The target is an SRCR domain of human lysyl oxidase homolog 4.

Target sequence: VRLAGGRIPEEGLLEVQVEVNGVPRWGSVCSENWGLTEAMVACRQLGLGFAIHAYKETWFWSGTPRAQEVVMSGVRCSGTELALQQCQRHGPVHCSHGGGRFLAGVSCM

Starting nanobody, numbered sequentially along the chain: QVQLVESGGGLVQAGDSLRLSCAASGLNLSNYYLGWFRQAPGREREFVASIKWSGGTPYGTDSVKGRFAISRDNAKNTMYLQMNSLKPEDTAVYYCAALYSNGRYDGQLYWGQGTQVTVSS

Predicted starting complex, target first:
């Protein structure tokens, strides 16, 4: 994972890498069901401490066009996972609002 | 064995103060980020305040800024949350948390059992 579009390194639009047909691709996460539990997993995966905020509406935007493509949706974590990719998620990506203004972001401490 | 034990919760009226304590055992605080979180009925757990070990500067979320102060006593292995000017919306179970950090992303996360804070109007 990585963060883009923040004013400091500890915040930004969440970008994740998933495999699509065996090829790794970077993209964004749909903010449906996005909450502090999921943000905590992301911040820990980044090594950036606690999550202090989970952004459910797009607050940051990436400098790379590919990163705006939604590659994960329906993310639900128990909170103990070491990586977002280990959390439950939609099999096929489905973002009810089309992504756009509903891309997940985080602030870590 | 790591343990975090919260205390100091209770029922108070709006405008009152409370001081929560989180006693830690089984860990060296110099290797941990420490924080307070809260969870109101029907809501997600939310961040309240933390203290960065390496920087020593406390941080608190905007909704509690100026009212809550986090501190620590290294000799007692205890973290505190001083809560002033309490409001009914501060009603929640308050949890302390410890996140192991050695400059890598393999941190272990520990939670306390929680202490109830109820603020009546």
């Amino acid at each position: 994972v990585r963060l883009a579009g923040g004013r400091i390194p500890e915040e930004g639009l969440l970008e994740v890498q998933v495999e699509v047909n065996g090829v790794p691709r970077w993209g964004s996460v749909c903010s449906e069901n996005w909450g502090l539990t999921e943000a905590m997993v992301a911040c820990r995966q980044l090594g950036l401490g606690f999550a202090i905020h989970a952004y459910k509406e797009t607050w940051f935007w990436s400098g790379t066009p590919r990163a705006q493509e939604v590659v994960m949706s329906g993310v639900r974590c128990s909170g103990t996972e070491l990586a977002l990719q280990q959390c439950q998620r939609h099999g096929p990506v489905h973002c009810s609002h089309g992504g756009g203004r509903f891309l997940a972001g985080v602030s870590c401490m | 064995q790591v343990q975090l034990v919260e205390s100091g919760g209770g029922l108070v009226q709006a405008g009152d103060s409370l001081r929560l304590s989180c006693a830690a055992s089984g860990l060296n605080l110099s290797n941990y980020y420490l924080g307070w979180f809260r969870q109101a009925p029907g809501r997600e757990r939310e961040f309240v305040a933390s203290i960065k070990w390496s920087g020593g500067t406390p941080y608190g979320t905007d909704s509690v800024k100026g009212r809550f102060a986090i501190s620590r006593d290294n000799a007692k292995n205890t973290m505190y949350l001083q809560m002033n000017s309490l409001k009914p919306e501060d009603t929640a179970v308050y949890y302390c948390a410890a996140l192991y950090s050695n400059g890598r992303y393999d941190g272990q996360l520990y939670w306390g059992q929680g202490t109830q804070v109820t603020v009546s109007s």

Every structure and effect described here comes from computer prediction, not from measurement.

## Step 1: Leu99→Thr and Gln108→Pro

In the binder's CDR3, Leu99 rests against the target's Arg44, Gly49 and Phe50, while Gln108 has no steady contact. Do Leu99→Thr and Gln108→Pro improve on the starting design?

No, the pair is a predicted step backward, with no reliable pose. Threonine offers less hydrophobic surface and proline restricts the backbone, so either could be responsible. The starting design remains the running best.

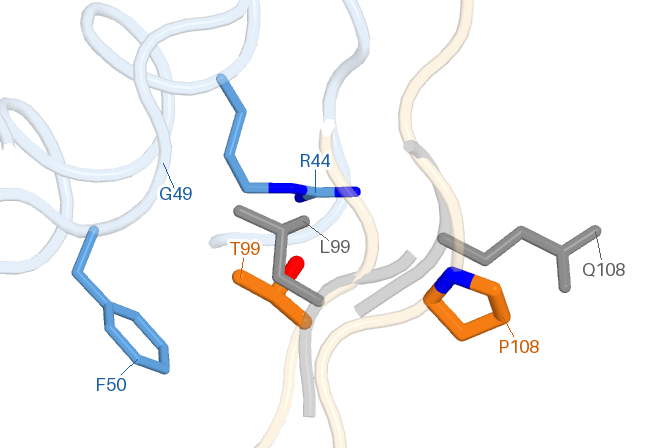
Leu99→Thr and Gln108→Pro with target Arg44, Gly49 and Phe50, showing old side chains in gray, new ones in orange and target residues in blue. These views use one predicted model apiece and draw its polar contacts as dashes; a bond that most other predictions lack is treated as absent in the text.

## Step 2: Gln108→Pro

Does Gln108→Pro alone cost anything, given that this binder glutamine has no lasting hold on the target?

Yes, predicted binding falls and the pose is uncertain, so the mutation is dropped. Proline removes a backbone NH and limits rotation, which may distort CDR3 even from a position without contacts.

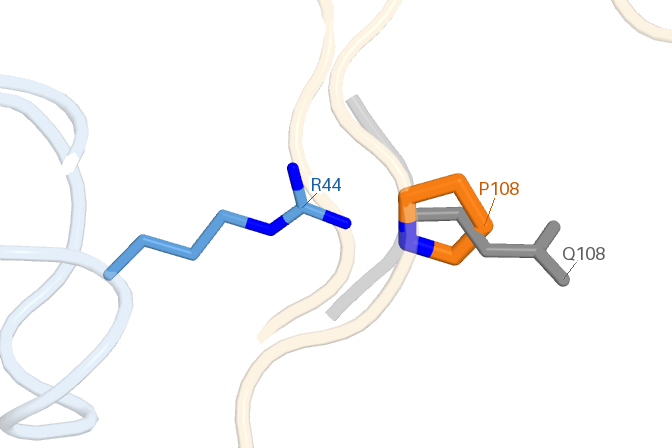
Gln108→Pro with target Arg44.

## Step 3: Tyr59→Phe

Tyr59, in the binder's CDR2, lies against target Ile52. What does Tyr59→Phe do to binding?

It leaves predicted binding about unchanged, and tyrosine stays. Phenylalanine touches target Ile52 and Met109, while binder Asp106 gains contacts with target Arg44 and Gly47 and a hydrogen bond to the Gly49 backbone. The ring seems to matter more than its hydroxyl, and additional contacts need not bring a gain.

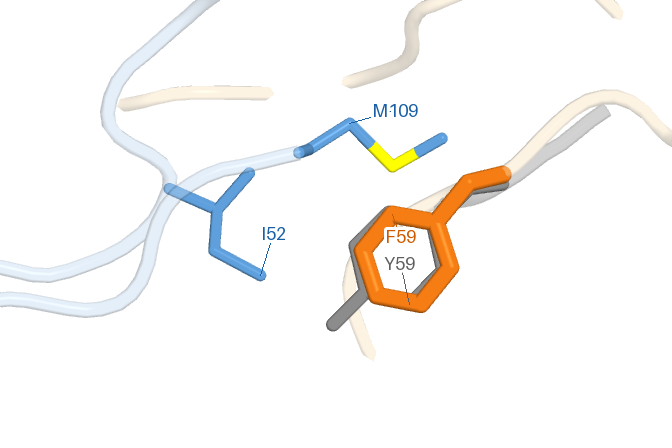
Tyr59→Phe with target Ile52 and Met109.

## Step 4: Leu99→Arg

How does Leu99→Arg affect binding strength, replacing the binder leucine that meets target Arg44, Gly49 and Phe50?

Predicted strength decreases, and leucine is kept. No dependable pose emerges. A long, positive side chain probably sits poorly between an aromatic ring and the target's own arginine.

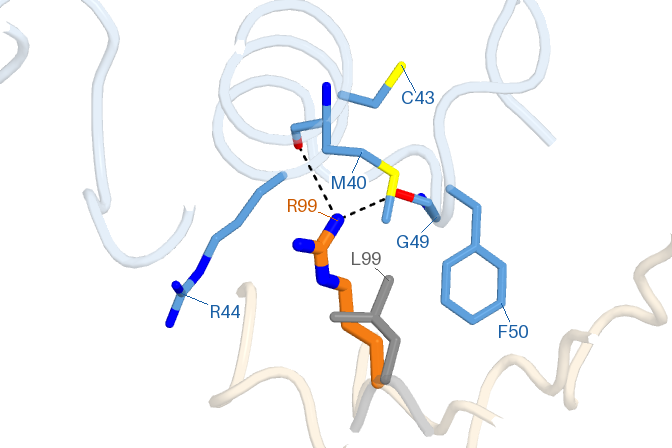
Leu99→Arg with target Met40, Arg44, Gly49 and Phe50.

## Step 5: Leu99→Lys and Arg104→Asn

Binder Leu99 touches target Arg44, Gly49 and Phe50, whereas its CDR3 neighbor Arg104 has no regular partner. Are Leu99→Lys and Arg104→Asn an improvement over the running best?

No, they are a large predicted step backward, and neither is kept. The complex cannot be placed with confidence. Lysine may share arginine's charge problem at position 99, but the two mutations cannot be judged separately.

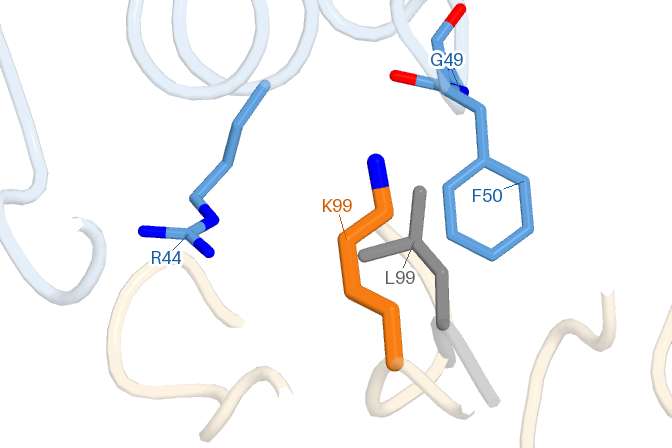
Leu99→Lys with target Arg44, Gly49 and Phe50.

## Step 6: Leu99→Phe and Arg104→Ile

Do Leu99→Phe and Arg104→Ile cost anything, with the first binder position facing target Arg44, Gly49 and Phe50 and the second making no steady contact?

Yes, much predicted binding is lost, the pose is unresolved, and both are discarded. Phenylalanine is hydrophobic but bulkier and flatter than leucine, so shape may matter as well as polarity. The mutation at 104 could also contribute.

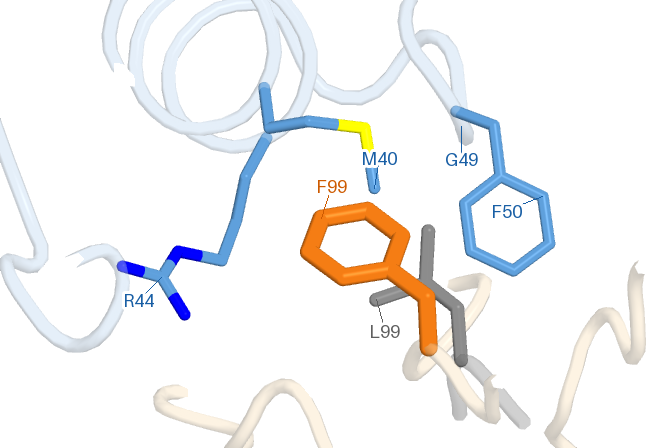
Leu99→Phe with target Met40, Arg44, Gly49 and Phe50.

## Step 7: Tyr33→Asn and Tyr59→Lys

Tyr33, in the binder's CDR1, leans on target Gly49 and Phe50, and binder Tyr59 on target Ile52. What do Tyr33→Asn and Tyr59→Lys do together?

They enhance predicted binding and become the running best. Asn33 touches only target Phe50, and Lys59 trades Ile52 for Met109. Binder Phe47 also reaches target Met109, while binder Asp106 meets target Gly47 and hydrogen-bonds to the Leu48 backbone. A smaller residue at 33 may let the binder settle differently, though this step cannot assign the credit.

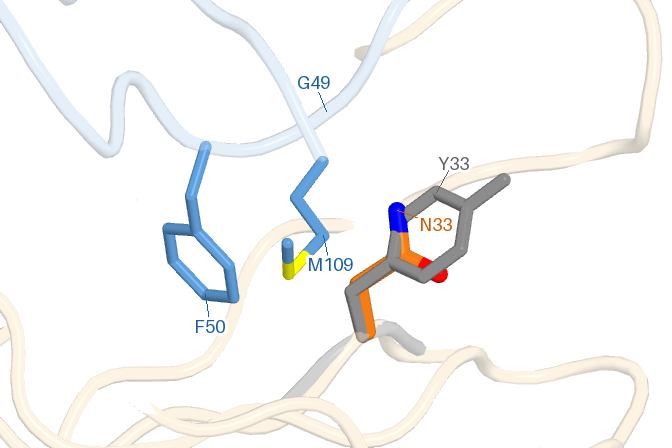
Tyr33→Asn with target Gly49, Phe50 and Met109.

## Step 8: Ala97→Trp

Ala97, at the base of the binder's CDR3, sits against target Phe50. What impact does Ala97→Trp have on binding strength?

Predicted strength decreases sharply, and alanine stays. The variant has no trustworthy pose. The methyl group probably leaves room for the target's ring, room that tryptophan would take up.

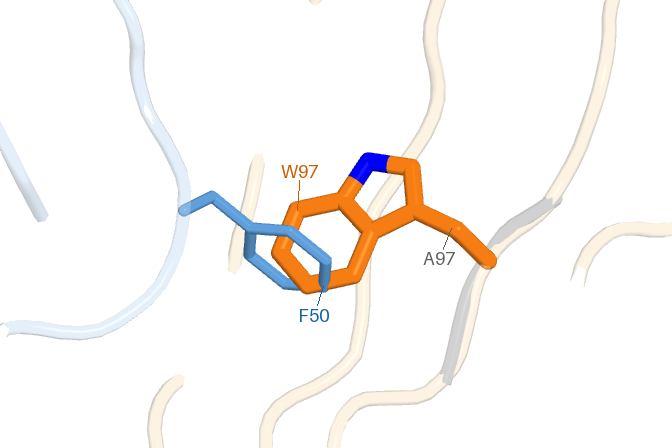
Ala97→Trp with target Phe50, the variant overlaid on the earlier design's pose.

## Step 9: Lys59→Tyr

Binder Lys59 touches target Met109. Is Lys59→Tyr, which restores the original residue, an improvement over the running best?

Yes, it is a predicted improvement and is carried forward. Tyrosine covers both target Ile52 and Met109, probably because a broad ring suits these hydrophobic side chains. Binder Phe47 loses target Met109, and binder Trp111 loses target Met40. Tyr33→Asn is now the only difference from the start, so it is beneficial on its own.

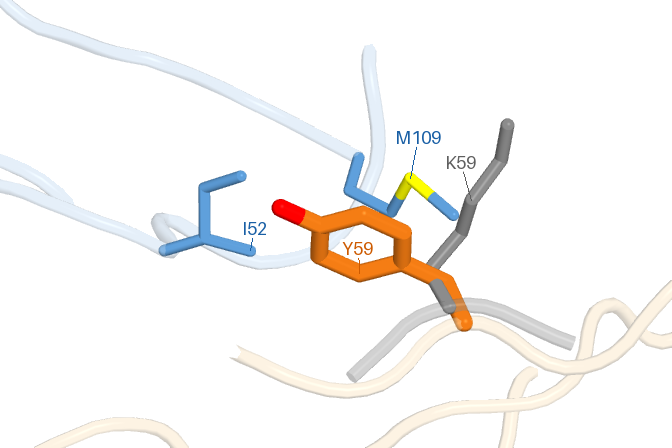
Lys59→Tyr with target Ile52 and Met109.

## Step 10: Leu99→Thr

With Asn33 in place, binder Leu99 still meets target Arg44, Gly49 and Phe50. Does Leu99→Thr alone cost anything?

Yes, the predicted loss is large, and leucine remains. Threonine keeps target Gly49 and Phe50 but misses Arg44. Binder Ser50 loses target Phe50, and binder Asp106 loses target Gly47 and its bond to Leu48. Binder Lys52 and Trp111 gain target Met109 and Met40, respectively, without making up the difference. Leucine appears to have the reach and nonpolar shape this spot needs.

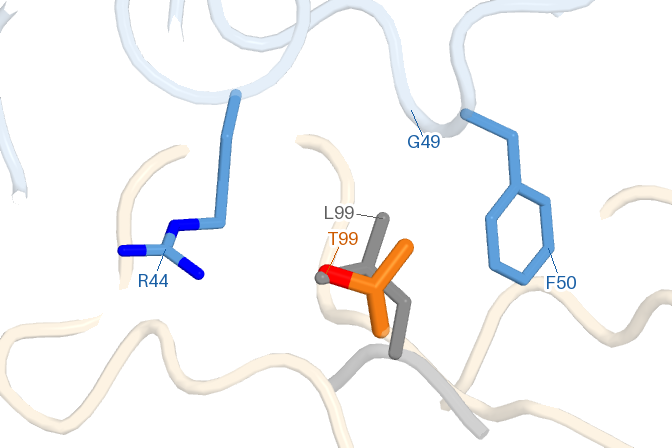
Leu99→Thr with target Arg44, Gly49 and Phe50.

## Step 11: Asp106→Gly

Asp106, in the binder's CDR3, touches target Gly47 and hydrogen-bonds to the backbone of Leu48 and Gly49. What does Asp106→Gly do to binding?

It enhances predicted binding and joins the running best. Gly106 forms a backbone-to-backbone hydrogen bond with target Arg44, and binder Trp111 regains target Met40. Glycine's flexibility may let the loop approach the target's helix, and it avoids the cost of stripping water from a charged side chain.

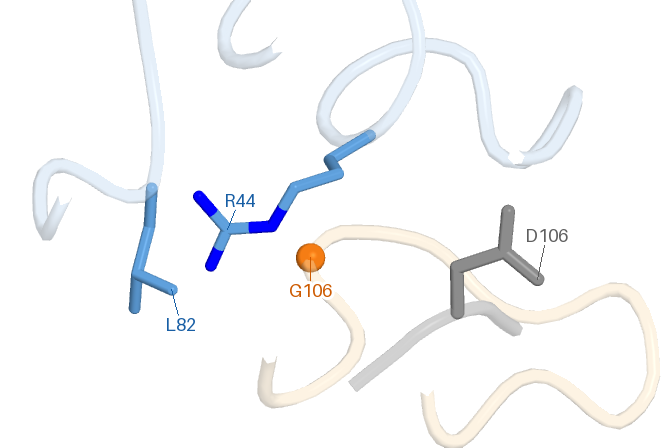
Asp106→Gly with target Arg44 and Leu82, the old binder overlaid on the new pose.

## Step 12: Leu99→Thr with Gly106 in place

Binder Leu99 continues to span target Arg44, Gly49 and Phe50. How does Leu99→Thr affect binding strength in this altered loop?

Predicted strength decreases greatly, so leucine is retained. Threonine again touches Gly49 and Phe50 without Arg44, this time with no other contact changes. That strengthens the inference that leucine's own fit is what matters.

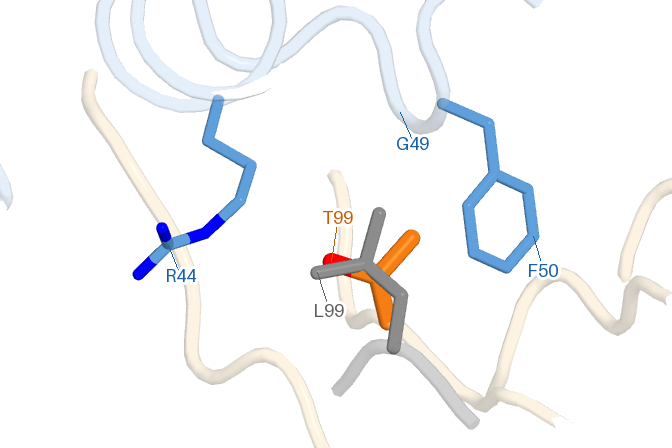
Leu99→Thr with target Arg44, Gly49 and Phe50.

## Step 13: Gly103→Ser

Gly103, in the binder's CDR3, only grazes target Gly47. Is Gly103→Ser an improvement over the running best?

No, it is predicted to be on par, and glycine stays. Serine makes no persistent contact, suggesting that this position lies at the edge of the interface and has room for a small polar group.

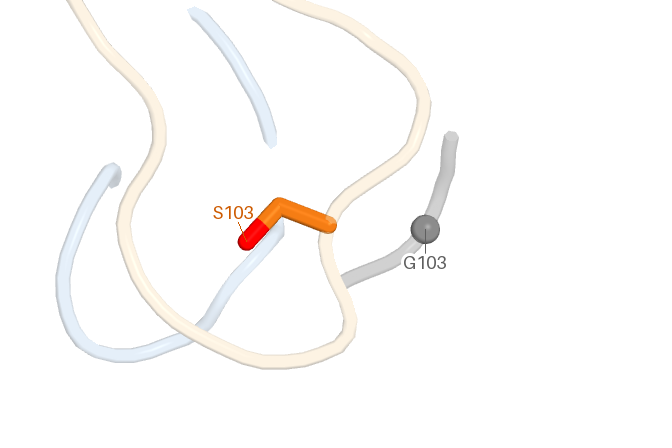
Gly103→Ser, the old binder overlaid on the new pose, with no target residue near enough to draw.

## Step 14: Pro58→Thr and Gln108→Pro

Neither Pro58 in the binder's CDR2 nor Gln108 in its CDR3 touches the target consistently. Do Pro58→Thr and Gln108→Pro cost anything?

Yes, a great deal of predicted binding is lost, and both are dropped. Thr58 reaches target Met109 and Pro108 brushes target Arg44. However, binder Tyr59 loses target Ile52 and Met109, and binder Gly106 loses its bond to Arg44. Removing one proline and adding another may reshape both loops. Pro108 was already unfavorable alone, but the share due to Thr58 is unknown.

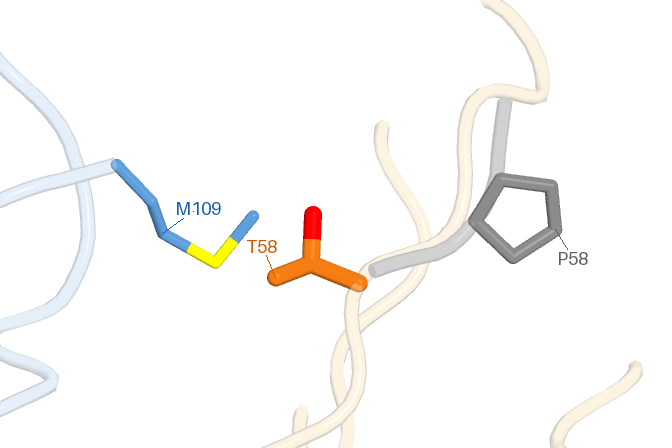
Pro58→Thr with target Met109.

## Step 15: Gly35→Thr and Tyr59→Ile

Gly35, in the binder's CDR1, lightly touches target Phe50, and binder Tyr59 covers target Ile52 and Met109. What do Gly35→Thr and Tyr59→Ile do to binding?

They severely impair predicted binding and are not kept. No convincing pose is found. Threonine may crowd Phe50, isoleucine may cover less than a ring does, or both may be at work.

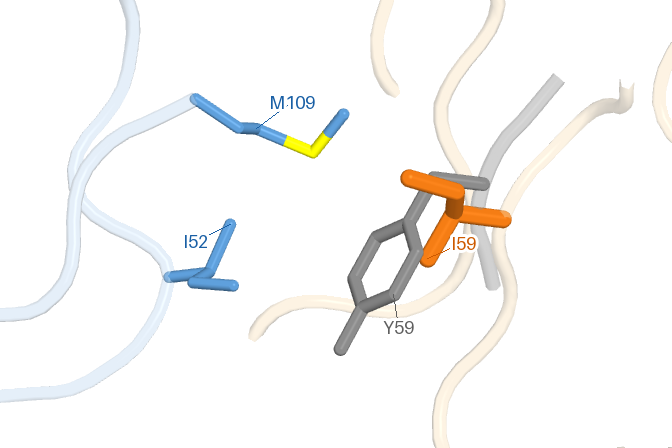
Tyr59→Ile with target Ile52 and Met109.

## Step 16: Gly107→Tyr

Gly107, in the binder's CDR3, uses its backbone to hydrogen-bond to target Arg44. What impact does Gly107→Tyr have on binding strength?

Predicted strength decreases steeply and the pose becomes unreliable, so glycine stays. The loop probably needs a close approach or a backbone shape that tyrosine cannot accommodate.

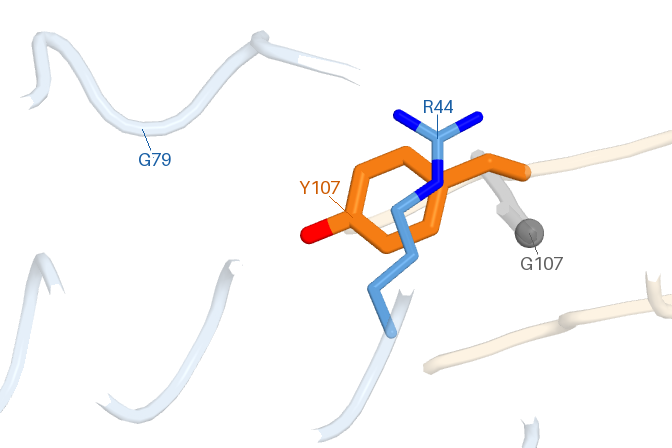
Gly107→Tyr with target Arg44 and Gly79.

## Step 17: Lys52→Met

Lys52, in the binder's CDR2, makes only faint contact with target Met109. Is Lys52→Met an improvement over the running best?

No, it is a large predicted step backward, and lysine stays. Methionine's contact with Met109 is equally faint, and binder Ser50 loses target Phe50. These small changes do not explain so large a drop.

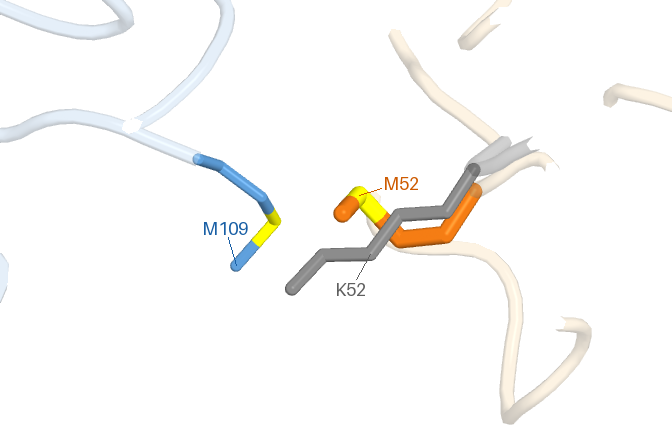
Lys52→Met with target Met109.

## Step 18: Leu109→Gly

Leu109, in the binder's CDR3, nestles against target Met40, Arg44 and Phe50. Does Leu109→Gly cost anything?

Yes, predicted binding falls heavily, with no settled pose, and leucine is kept. Removing the side chain probably leaves a gap where it bridged the target's helix and strand, and may loosen CDR3 too.

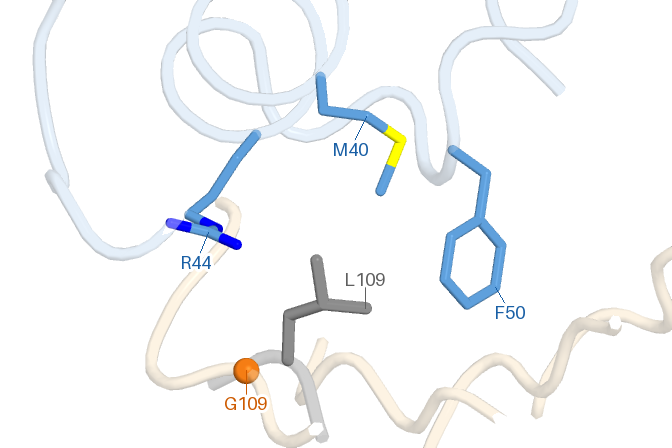
Leu109→Gly with target Met40, Arg44 and Phe50.

## The resulting design and its interface

The best design overall carries Tyr33→Asn and Asp106→Gly. It is predicted to bind far better than the start, although its modelled interface is only moderately confident.

Final sequence: QVQLVESGGGLVQAGDSLRLSCAASGLNLSNYNLGWFRQAPGREREFVASIKWSGGTPYGTDSVKGRFAISRDNAKNTMYLQMNSLKPEDTAVYYCAALYSNGRYGGQLYWGQGTQVTVSS

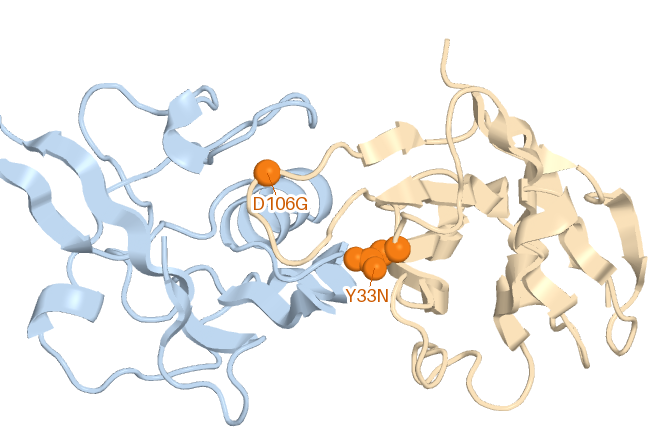
The whole final complex, with the target in pale blue, the binder in pale orange and the side chains that differ from the start as orange spheres.

What does this target want from a binder? The predictions favor a fitted, largely hydrophobic surround for target Phe50. Binder Leu99 and Leu109 each link that ring to target Arg44, while binder Phe37 links it to target Leu36 and Met40. Binder Asn33, Ser50 and Ala97 complete the surround, with asparagine preferred to tyrosine at 33 and alanine to tryptophan at 97.

At target Arg44, the predictions favor backbone hydrogen bonds from glycines at binder positions 106 and 107. At target Ile52 and Met109, they favor an aromatic ring at binder position 59, either tyrosine or phenylalanine.

Other modelled contacts were never tested by mutation. Binder Phe47 meets target Ile52, binder Trp111 meets target Met40, and binder Tyr105 lies against target Gln45 and Leu46. Binder Glu44 forms a salt bridge with target Lys56 and a hydrogen bond to the Leu36 backbone.

In the binder, the predictions argue against shortening or charging Leu99, removing the side chain of Leu109, adding bulk at 97 or 107, placing proline at 108, or exchanging Lys52 for methionine.